The target is TehB, a putative S-adenosyl-L-methionine-dependent methyltransferase from Pseudomonadota.

Target sequence: MNKATYFNEKYGMTVTHSAVVATVEEHGVKPTTALDLGCGQGRNALYLALNGFDVTACDYNPSGVSQLADLAAHENLPMNTLTYDMNQAQIQGEYGLMVATVVFMFLQRERVPAILADMQAHTVSGGYNLIVSAMDTADYPCHMPFSFTFKENELREYYADWEMVEYREEIGSMHARDANGNPVQLKFVTMLARKP

Starting nanobody binder, numbered sequentially along the chain: QVQLQESGGGLVQPGGSLRLSCAASGSKYYLAFMGWYRQDPGKGRELVALIASGFFIQYAGSVKGRFTISRDNAKNTVYLEMSSLKPEDTAVYYCNALAFESDNTFEEFWGQGTQVTVSS

A model of the two together, with the target as the first chain:
């Protein structure tokens, strides 16, 4: 069984984000308590559960959370699920791995500092934060109507005291075209950071 | 493959109201944004209203206070309540959705459009 594609192949779900797969399979992060913030359908949470992580998956959308809980139960995968608004910055519990892939773009800009501080505070010593998000940079301005985007180096600066296991700011793409027929392009930041 | 189906357009007198609906079907993707754009003849599409999954909402300045966007995430349906309609609101209104396809790849979807005409 390919754990990264199992739910895509069986249920037609979006595949697990490659940064999450790399965290487990390339960087060797061992099973621990994991929090998937903004879990959506569960593409990352289900993969982590398949790999033996003690997963809590949360999202603002209660319907999506309920569907994820039902699927995990159907597959006999232990998982905690809850509705949670990240803008509250009130994580309960402590975690060895926190994952937030492509969710920051929907958060309130003025709340982002508190949200990141909250994630850092509720990560155990030696634990990890994995964040993937859209950016707005001088070379690749973001014209998408996202509520928040990281500037160049901004995420790195929030984690200045953490060990950077992986950090990249690189071009992503959209299956959309501008008025001239060109693919819309913007940068994404990918960060895996370990708490001292 | 997401399919967007608009409804609720029509002819209305100035000061009137309409409710547009847009249902998304066939989606295996998380729909990050849904919203409405409109197009005047001879111009590009302009944002009217946008709603993220959850609570983030954005309006064009010209419709703020008169239009209300809402979203039923269980039905993957977005609504636009239009009130105090003016002749300048006459346009084709297009439903729009933005979904993650894979890693850092977004796919954008458009409906066929529904005509709103505000005239005496």
């Amino acid at each position: 069984m390919n754990k990264a594609t199992y739910f895509n192949e069986k249920y037609g779900m979006t595949v697990t984000h490659s940064a999450v797969v790399a965290t487990v399979e390339e960087h060797g992060v061992k099973p621990t308590t994991a929090l998937d913030l903004g879990c959506g359908q569960g593409r990352n949470a289900l993969y982590l559960a398949l790999n033996g992580f003690d997963v809590t998956a949360c999202d603002y959308n209660p319907s999506g959370v309920s569907q994820l809980a039902d699927l995990a139960a159907h597959e006999n995968l232990p998982m905690n699920t809850l509705t949670y608004d990240m803008n509250q910055a009130q994580i309960q519990g402590e975690y060895g791995l926190m994952v937030a892939t492509v969710v920051f773009m929907f958060l309130q800009r003025e709340r982002v500092p508190a949200i990141l501080a909250d994630m850092q505070a509720h990560t155990v010593s030696g634990g990890y934060n994995l964040i993937v998000s859209a950016m707005d940079t001088a070379d690749y301005p973001c014209h998408m109507p996202f509520s928040f985007t990281f500037k160049e180096n901004e995420l790195r600066e929030y984690y200045a005291d953490w060990e950077m296991v992986e950090y990249r700011e690189e071009i992503g793409s959209m299956h959309a075209r501008d008025a001239n027929g060109n693919p819309v392009q913007l940068k994404f930041v990918t960060m895996l950071a370990r708490k001292p | 493959q997401v399919q967007l189906q608009e409804s609720g357009g029509g002819l209305v007198q100035p000061g009137g109201s309409l409710r547009l609906s847009c249902a998304a079907s066939g989606s295996k993707y998380y729909l990050a944004f849904m919203g409405w754009y409109r197009q005047d003849p001879g111009k590009g599409r302009e944002l009217v209203a946008l709603i993220a999954s959850g609570f983030f909402i954005q309006y064009a300045g010209s419709v703020k206070g008169r239009f209300t966007i809402s979203r039923d995430n269980a039905k993957n349906t977005v609504y636009l309540e239009m009130s105090s309609l003016k002749p300048e609101d006459t346009a084709v209104y297009y439903c729009n959705a933005l979904a993650f396809e894979s890693d850092n790849t977004f796919e954008e979807f458009w409906g066929q459009g529904t005509q709103v005409t505000v005239s005496s």

All structures and binding outcomes here are computed, and none has been tested experimentally.

## Candidate 1

In the starting binder, our first incumbent, CDR2 residue Phe55 rests against target Tyr60, and Gln58 grazes target Pro145. What is the expected binding outcome of F55L/Q58I?

Prediction: Probably unchanged binding. Leu55 keeps the Tyr60 contact and Ile58 settles against Pro145, so leucine seems an adequate substitute for the ring here. Neither swap is kept.

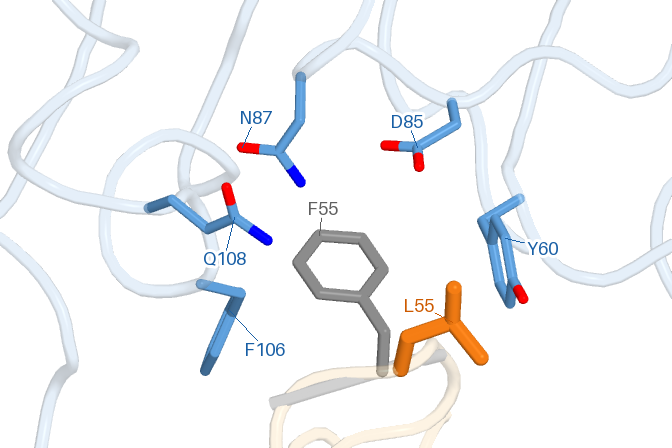
F55L near target Tyr60, Phe106 and Gln108, with the old side chain gray, the new one orange and target residues blue. Throughout, dashed lines are the polar contacts of just the one model drawn; the discussion ignores those that don't recur across predictions.

## Candidate 2

Binder Phe56 (CDR2) touches target Ser147, while Phe100 (CDR3) meets target Val102, Met105 and Phe106. With F56V/F100N, would the complex be more or less stable?

Prediction: More stable. Val56 has no lasting contact, but Asn100 keeps Val102 and hydrogen-bonds to target Arg43. Binder Phe106 also gains contact with target Phe106. An amide may suit the arginine's surroundings better than a ring, though either swap could contribute. This becomes the incumbent.

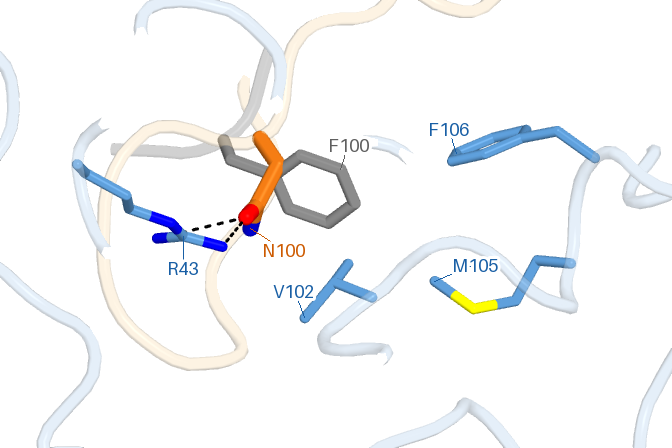
F100N with target Arg43, Val102, Met105 and Phe106.

## Candidate 3

Binder Ser27 (CDR1) makes a backbone hydrogen bond to target Gln41, and Leu98 (CDR3) lies against target Met144 and Phe146. Could S27G/L98Y give a tighter hold?

Prediction: No, the hold stays similar. Gly27 loses steady contact and Tyr98 retains only Met144, suggesting that the lost interactions are minor or offset. The incumbent stays.

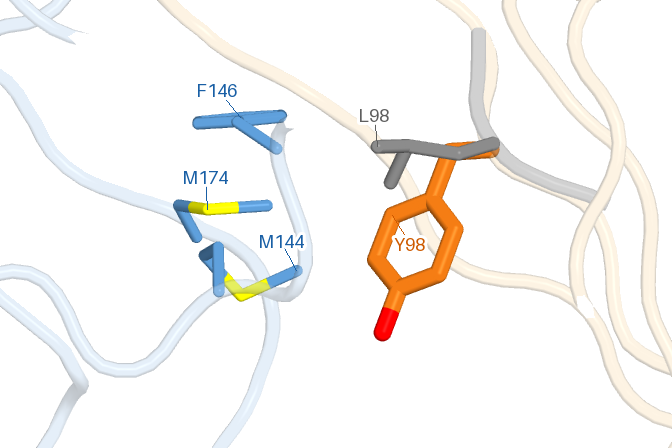
L98Y with target Met144, Phe146 and Met174.

## Candidate 4

Binder Ser53 (CDR2) touches target Tyr60. Asp103 (CDR3) nestles against target His17 and Ser18, hydrogen-bonding to both. Up, down or flat: how does S53V/D103G affect binding?

Prediction: Down. Val53 only brushes target Asn61. Gly103 keeps the backbone bond to His17 but loses the packing and the bonds to Ser18, a likely cost of removing the aspartate side chain. Both swaps are dropped.

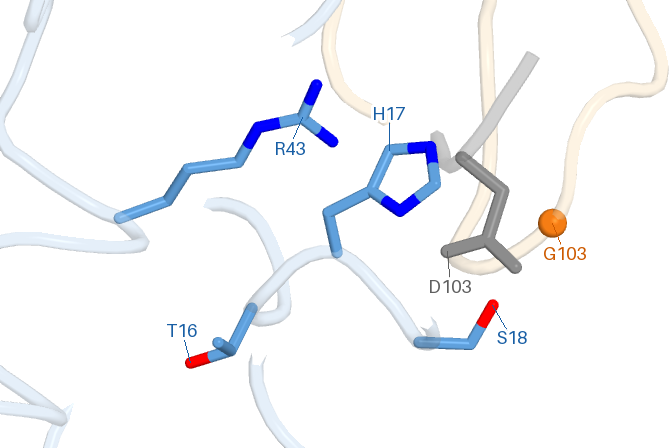
D103G with target Thr16, His17 and Ser18.

## Candidate 5

In CDR1, Tyr29 has no stable contact, while Tyr30 lies against target Gly40, Asp59 and Asn61 and hydrogen-bonds to Asp59. How does Y29E/Y30L affect recognition of the target?

Prediction: Recognition looks essentially the same. Glu29 skims target Thr14, Gln41 and Arg43, and Leu30 keeps only Asn61. The contacts do not explain why losing Tyr30 is tolerated. The incumbent stands.

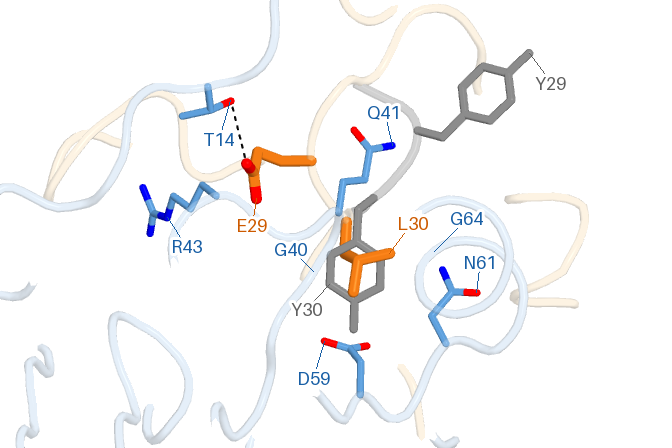
Y29E/Y30L with target Gln41, Arg43, Asp59 and Asn61.

## Candidate 6

Binder Ser53 still sits against target Tyr60, and Asp103 bonds to target His17 and Ser18. Assuming S53Y/D103G is introduced, is binding predicted to drop?

Prediction: Yes, it is predicted to drop. Tyr53 reaches target Asp59 and Asn61, and binder Lys28 gains backbone bonds to target Thr14. However, the Ser18 bonds vanish and binder Phe106 loses some packing. Two setbacks sharing D103G point to the aspartate, though it is never swapped alone. Neither swap is kept.

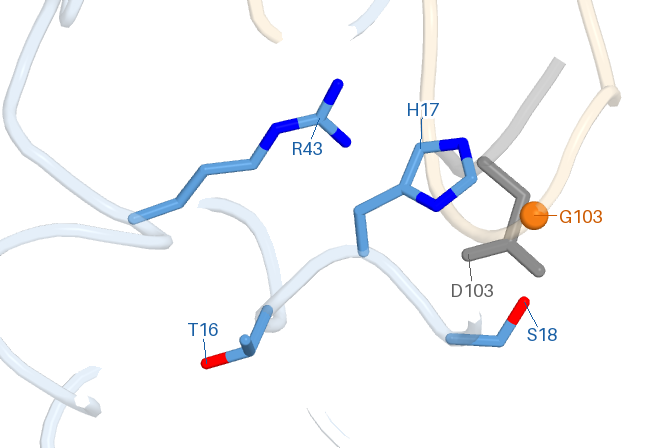
D103G with target His17, Ser18 and Arg43.

## Candidate 7

Binder Phe33 (CDR1) presses on target Phe106, Pro145 and Phe146, while Glu101 (CDR3) grazes target Thr14. What binding outcome is expected from F33L/E101I?

Prediction: Probably greatly improved binding. Leu33 keeps only target Phe106, Ile101 rests on target His175, and binder Lys28 gains a backbone bond to target Gln41. Trading a poorly paired charge for nonpolar contact may help, as may a slimmer residue at 33, but the effects cannot be separated. This becomes the incumbent.

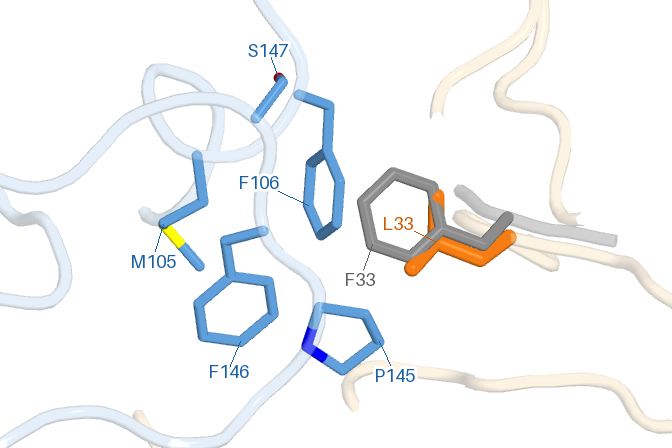
F33L with target Phe106, Pro145 and Phe146.

## Candidate 8

Binder Tyr29 now brushes target Thr14 and Gln41, and Asn100 bonds to target Arg43 while touching Val102. If Y29H/N100M goes in, is the complex more or less stable?

Prediction: Less stable. His29 hydrogen-bonds to Thr14, while Met100 touches Arg43 and Val102 without the hydrogen bond. Bonds from binder Tyr30 to target Asp59 and from binder Asp103 to target His17 also disappear. These polar losses plausibly outweigh the gain, and the incumbent stays.

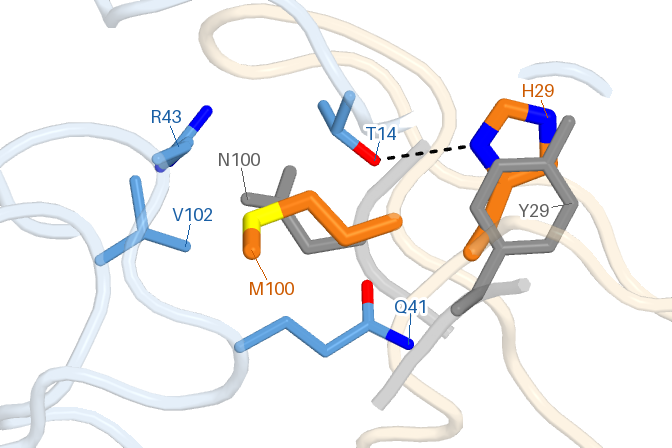
Y29H/N100M with target Thr14, Gln41, Arg43 and Val102.

## Candidate 9

Binder Ser53 now scarcely reaches target Tyr60, and Ser102 (CDR3) skims target Thr14 and Arg43. Could S53A/S102A tighten the hold?

Prediction: No, the hold stays similar. Ala53 settles against Tyr60 and Ala102 keeps the same glancing contacts, so neither hydroxyl appears important. The swaps are not carried forward.

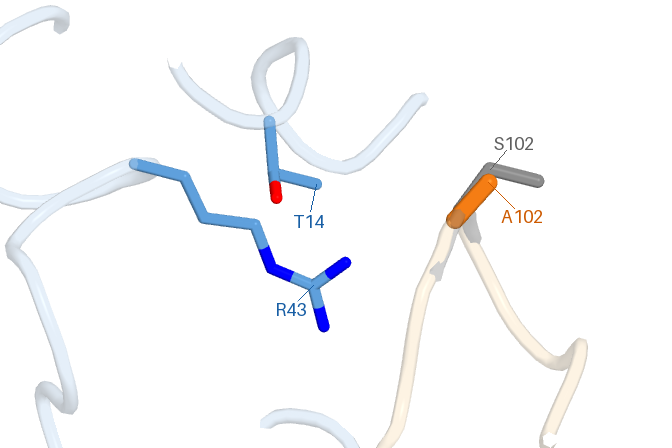
S102A with target Thr14 and Arg43.

## Candidate 10

In CDR3, Ile101 touches target His175. Binder Phe106 sits among target Val102, Met105, Phe106, Phe146, Met174 and Phe188, its backbone hydrogen-bonded to that of His175. Does I101L/F106S send binding up, down or leave it flat?

Prediction: Down, by a lot. The model cannot place the binder reliably, so no new contacts can be read. Small, polar serine probably leaves the hydrophobic pocket unfilled, although I101L may contribute. The incumbent remains.

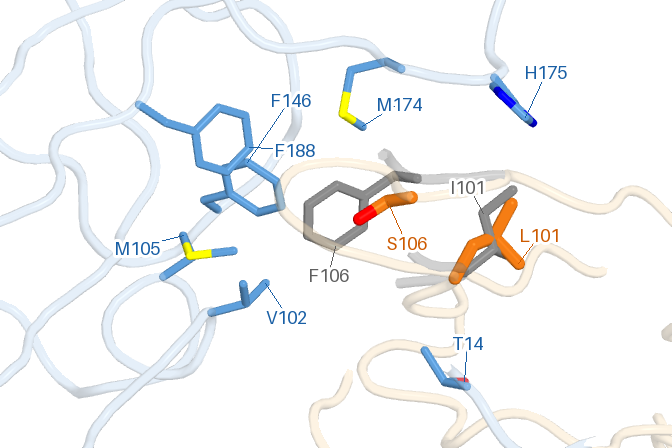
I101L/F106S with target Met105, Phe146, His175 and Phe188.

## Candidate 11

Binder Ser53 lightly touches target Tyr60, and Leu98 leans on target Met144. What does S53R/L98F do to recognition?

Prediction: Recognition suffers. Arg53 forms a salt bridge with target Asp59, and Phe98 meets target Met144 and Pro145. These added contacts do not explain the decline; crowding or the cost of stripping water from charges might. Both swaps are dropped.

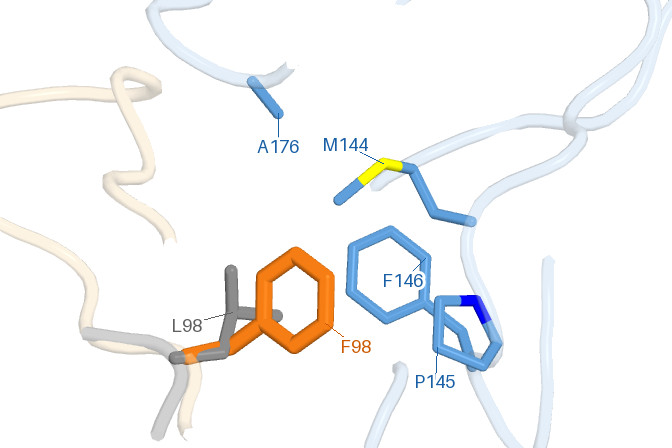
L98F with target Met144, Pro145 and Phe146.

## Candidate 12

Binder Ala52 (CDR2) grazes target Phe106, while the binder's own Phe106 fills the hydrophobic pocket. Assume A52K/F106I is introduced. Is binding predicted to drop?

Prediction: Yes, and steeply. Lys52 lies against target Phe106. Ile106 keeps target Phe146, Met174 and Phe188 but loses Val102, Met105 and Phe106, and binder Phe55 also sheds contacts. New backbone bonds to target Ser173 do not compensate. The pocket likely needs a large ring, though the lysine may also hurt. The incumbent stays.

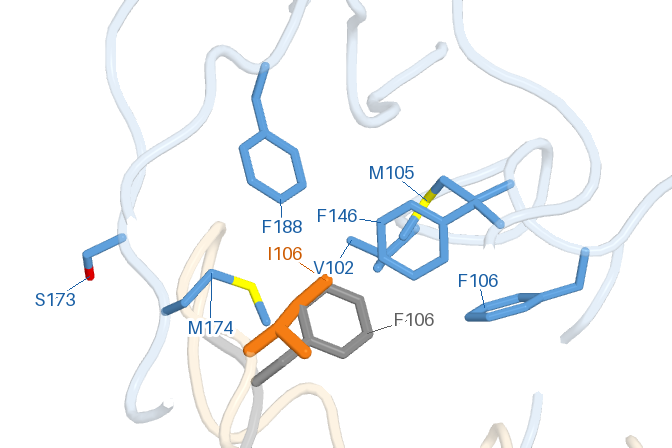
F106I with target Val102, Met105, Phe106, Phe146 and Phe188.

## Candidate 13

Binder Ala32 (CDR1) touches target Phe106, and Phe55 now spans target Phe106, Leu107, Gln108 and Ser147. What is the expected outcome of A32E/F55V?

Prediction: Probably unchanged binding. Glu32 keeps the contact with target Phe106, while Val55 merely brushes Gln108. Together with candidate 1, this suggests that the ring at 55 is dispensable. Neither swap is kept.

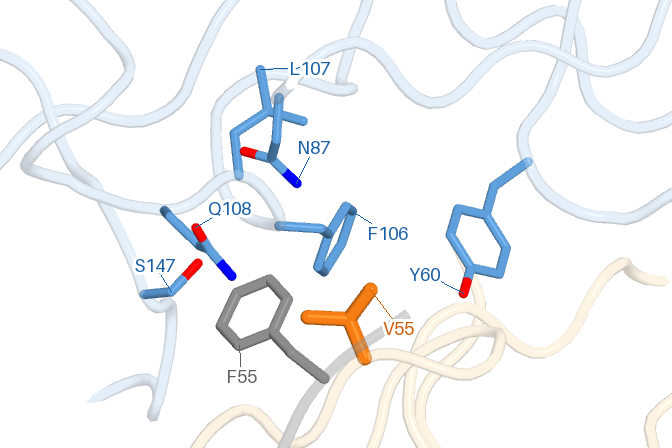
F55V with target Phe106, Leu107, Gln108 and Ser147.

## Candidate 14

Binder Ala32 rests on target Phe106, and Ser53 just reaches target Tyr60. Would A32N/S53V make the complex more or less stable?

Prediction: More stable. Asn32 stays against target Phe106, Val53 fits against Tyr60, and binder Tyr30 gains packing with target Asp59. Valine may offer the tyrosine ring a better nonpolar surface, though Asn32 could share the credit. The earlier setback with S53V may therefore reflect its partner, D103G. This becomes the incumbent.

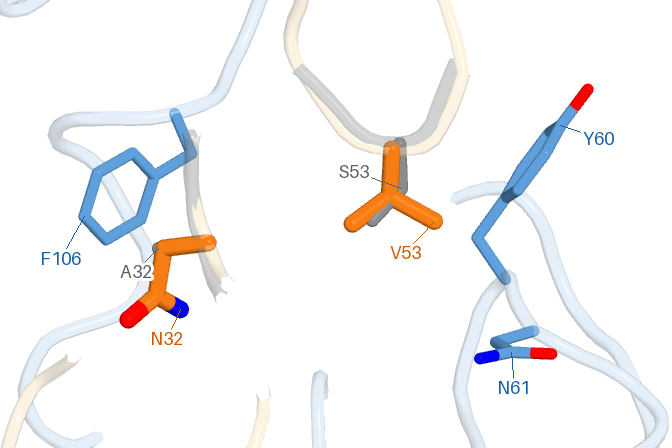
A32N/S53V with target Tyr60, Asn61 and Phe106.

## Candidate 15

Binder Val53 lies against target Tyr60, while Ile101 now only skims target Thr14 and His175. Could V53P/I101R give a tighter hold?

Prediction: No, a looser hold. Pro53 hardly reaches Tyr60, Arg101 grazes target Thr14 and Arg43, and binder Thr105 loses His175. Reduced packing and repulsion between the arginines are both plausible causes. The incumbent stands.

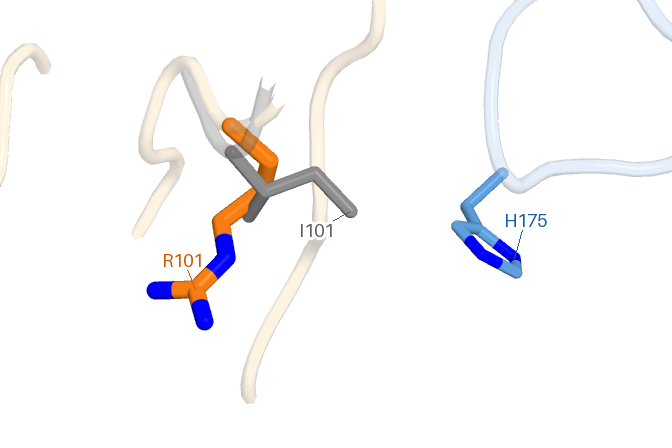
I101R with target His175.

## Candidate 16

Binder Asn32 touches target Phe106, and Ile101 brushes target Thr14 and His175. Up, down or flat: where does N32Y/I101V take binding?

Prediction: Down. Tyr32 still meets target Phe106, while Val101 grazes only Thr14. Tyrosine may be too bulky or valine too short, but such small contact changes leave the cause uncertain. Both swaps are dropped.

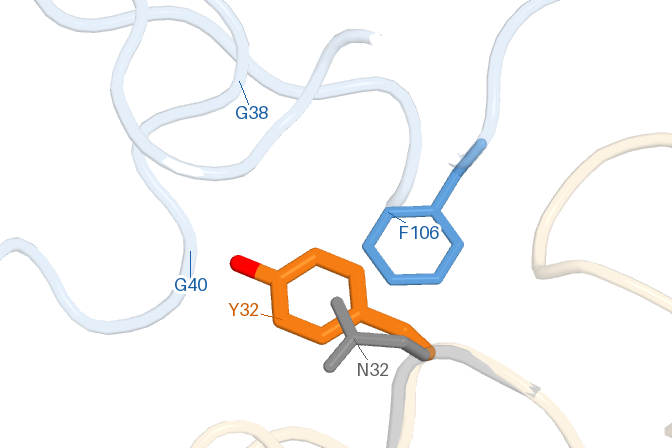
N32Y with target Gly38, Gly40 and Phe106.

## What does this target want from a binder?

The best design overall is candidate 14, carrying A32N/F33L/S53V/F56V/F100N/E101I. It is predicted to bind far better than the start, with a confidently modeled interface.

Its sequence: QVQLQESGGGLVQPGGSLRLSCAASGSKYYLNLMGWYRQDPGKGRELVALIAVGFVIQYAGSVKGRFTISRDNAKNTVYLEMSSLKPEDTAVYYCNALANISDNTFEEFWGQGTQVTVSS

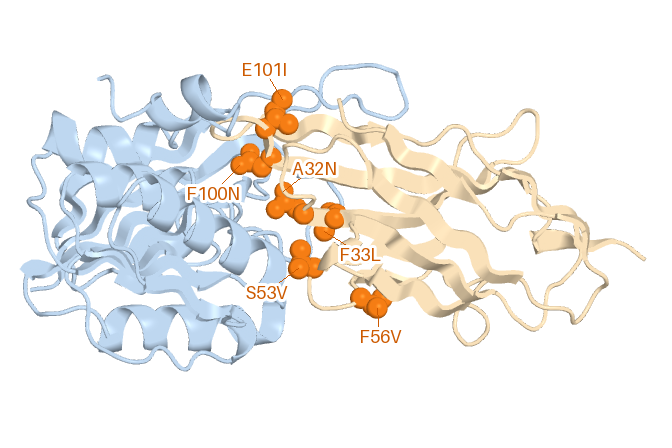
The final complex, with the target pale blue, the binder pale orange and side chains that differ from the start as orange spheres.

Every candidate pairs its swaps, so preferences at single positions are inferences. The predictions chiefly favor a CDR3 with phenylalanine at 106, filling the pocket lined by target Val102, Met105, Phe106, Phe146 and Phe188. They also favor well-placed polar groups: binder Asp103 bonding to target Ser18, and binder Asn100 to target Arg43.

Around these anchors, they favor isoleucine at binder position 101, valine at 53 against target Tyr60, and medium-sized Asn32 and Leu33 against target Phe106. Binder positions 27, 30, 55 and 102 appear tolerant of the swaps tried.

The predictions argue most strongly against shrinking binder Phe106, and also against removing the hydrogen-bonding side chains at 100 and 103. Arginine or proline at 53, arginine or valine at 101, tyrosine at 32 and phenylalanine at 98 all appear in poorer candidates. Extra contacts, even a salt bridge, do not guarantee better predicted binding.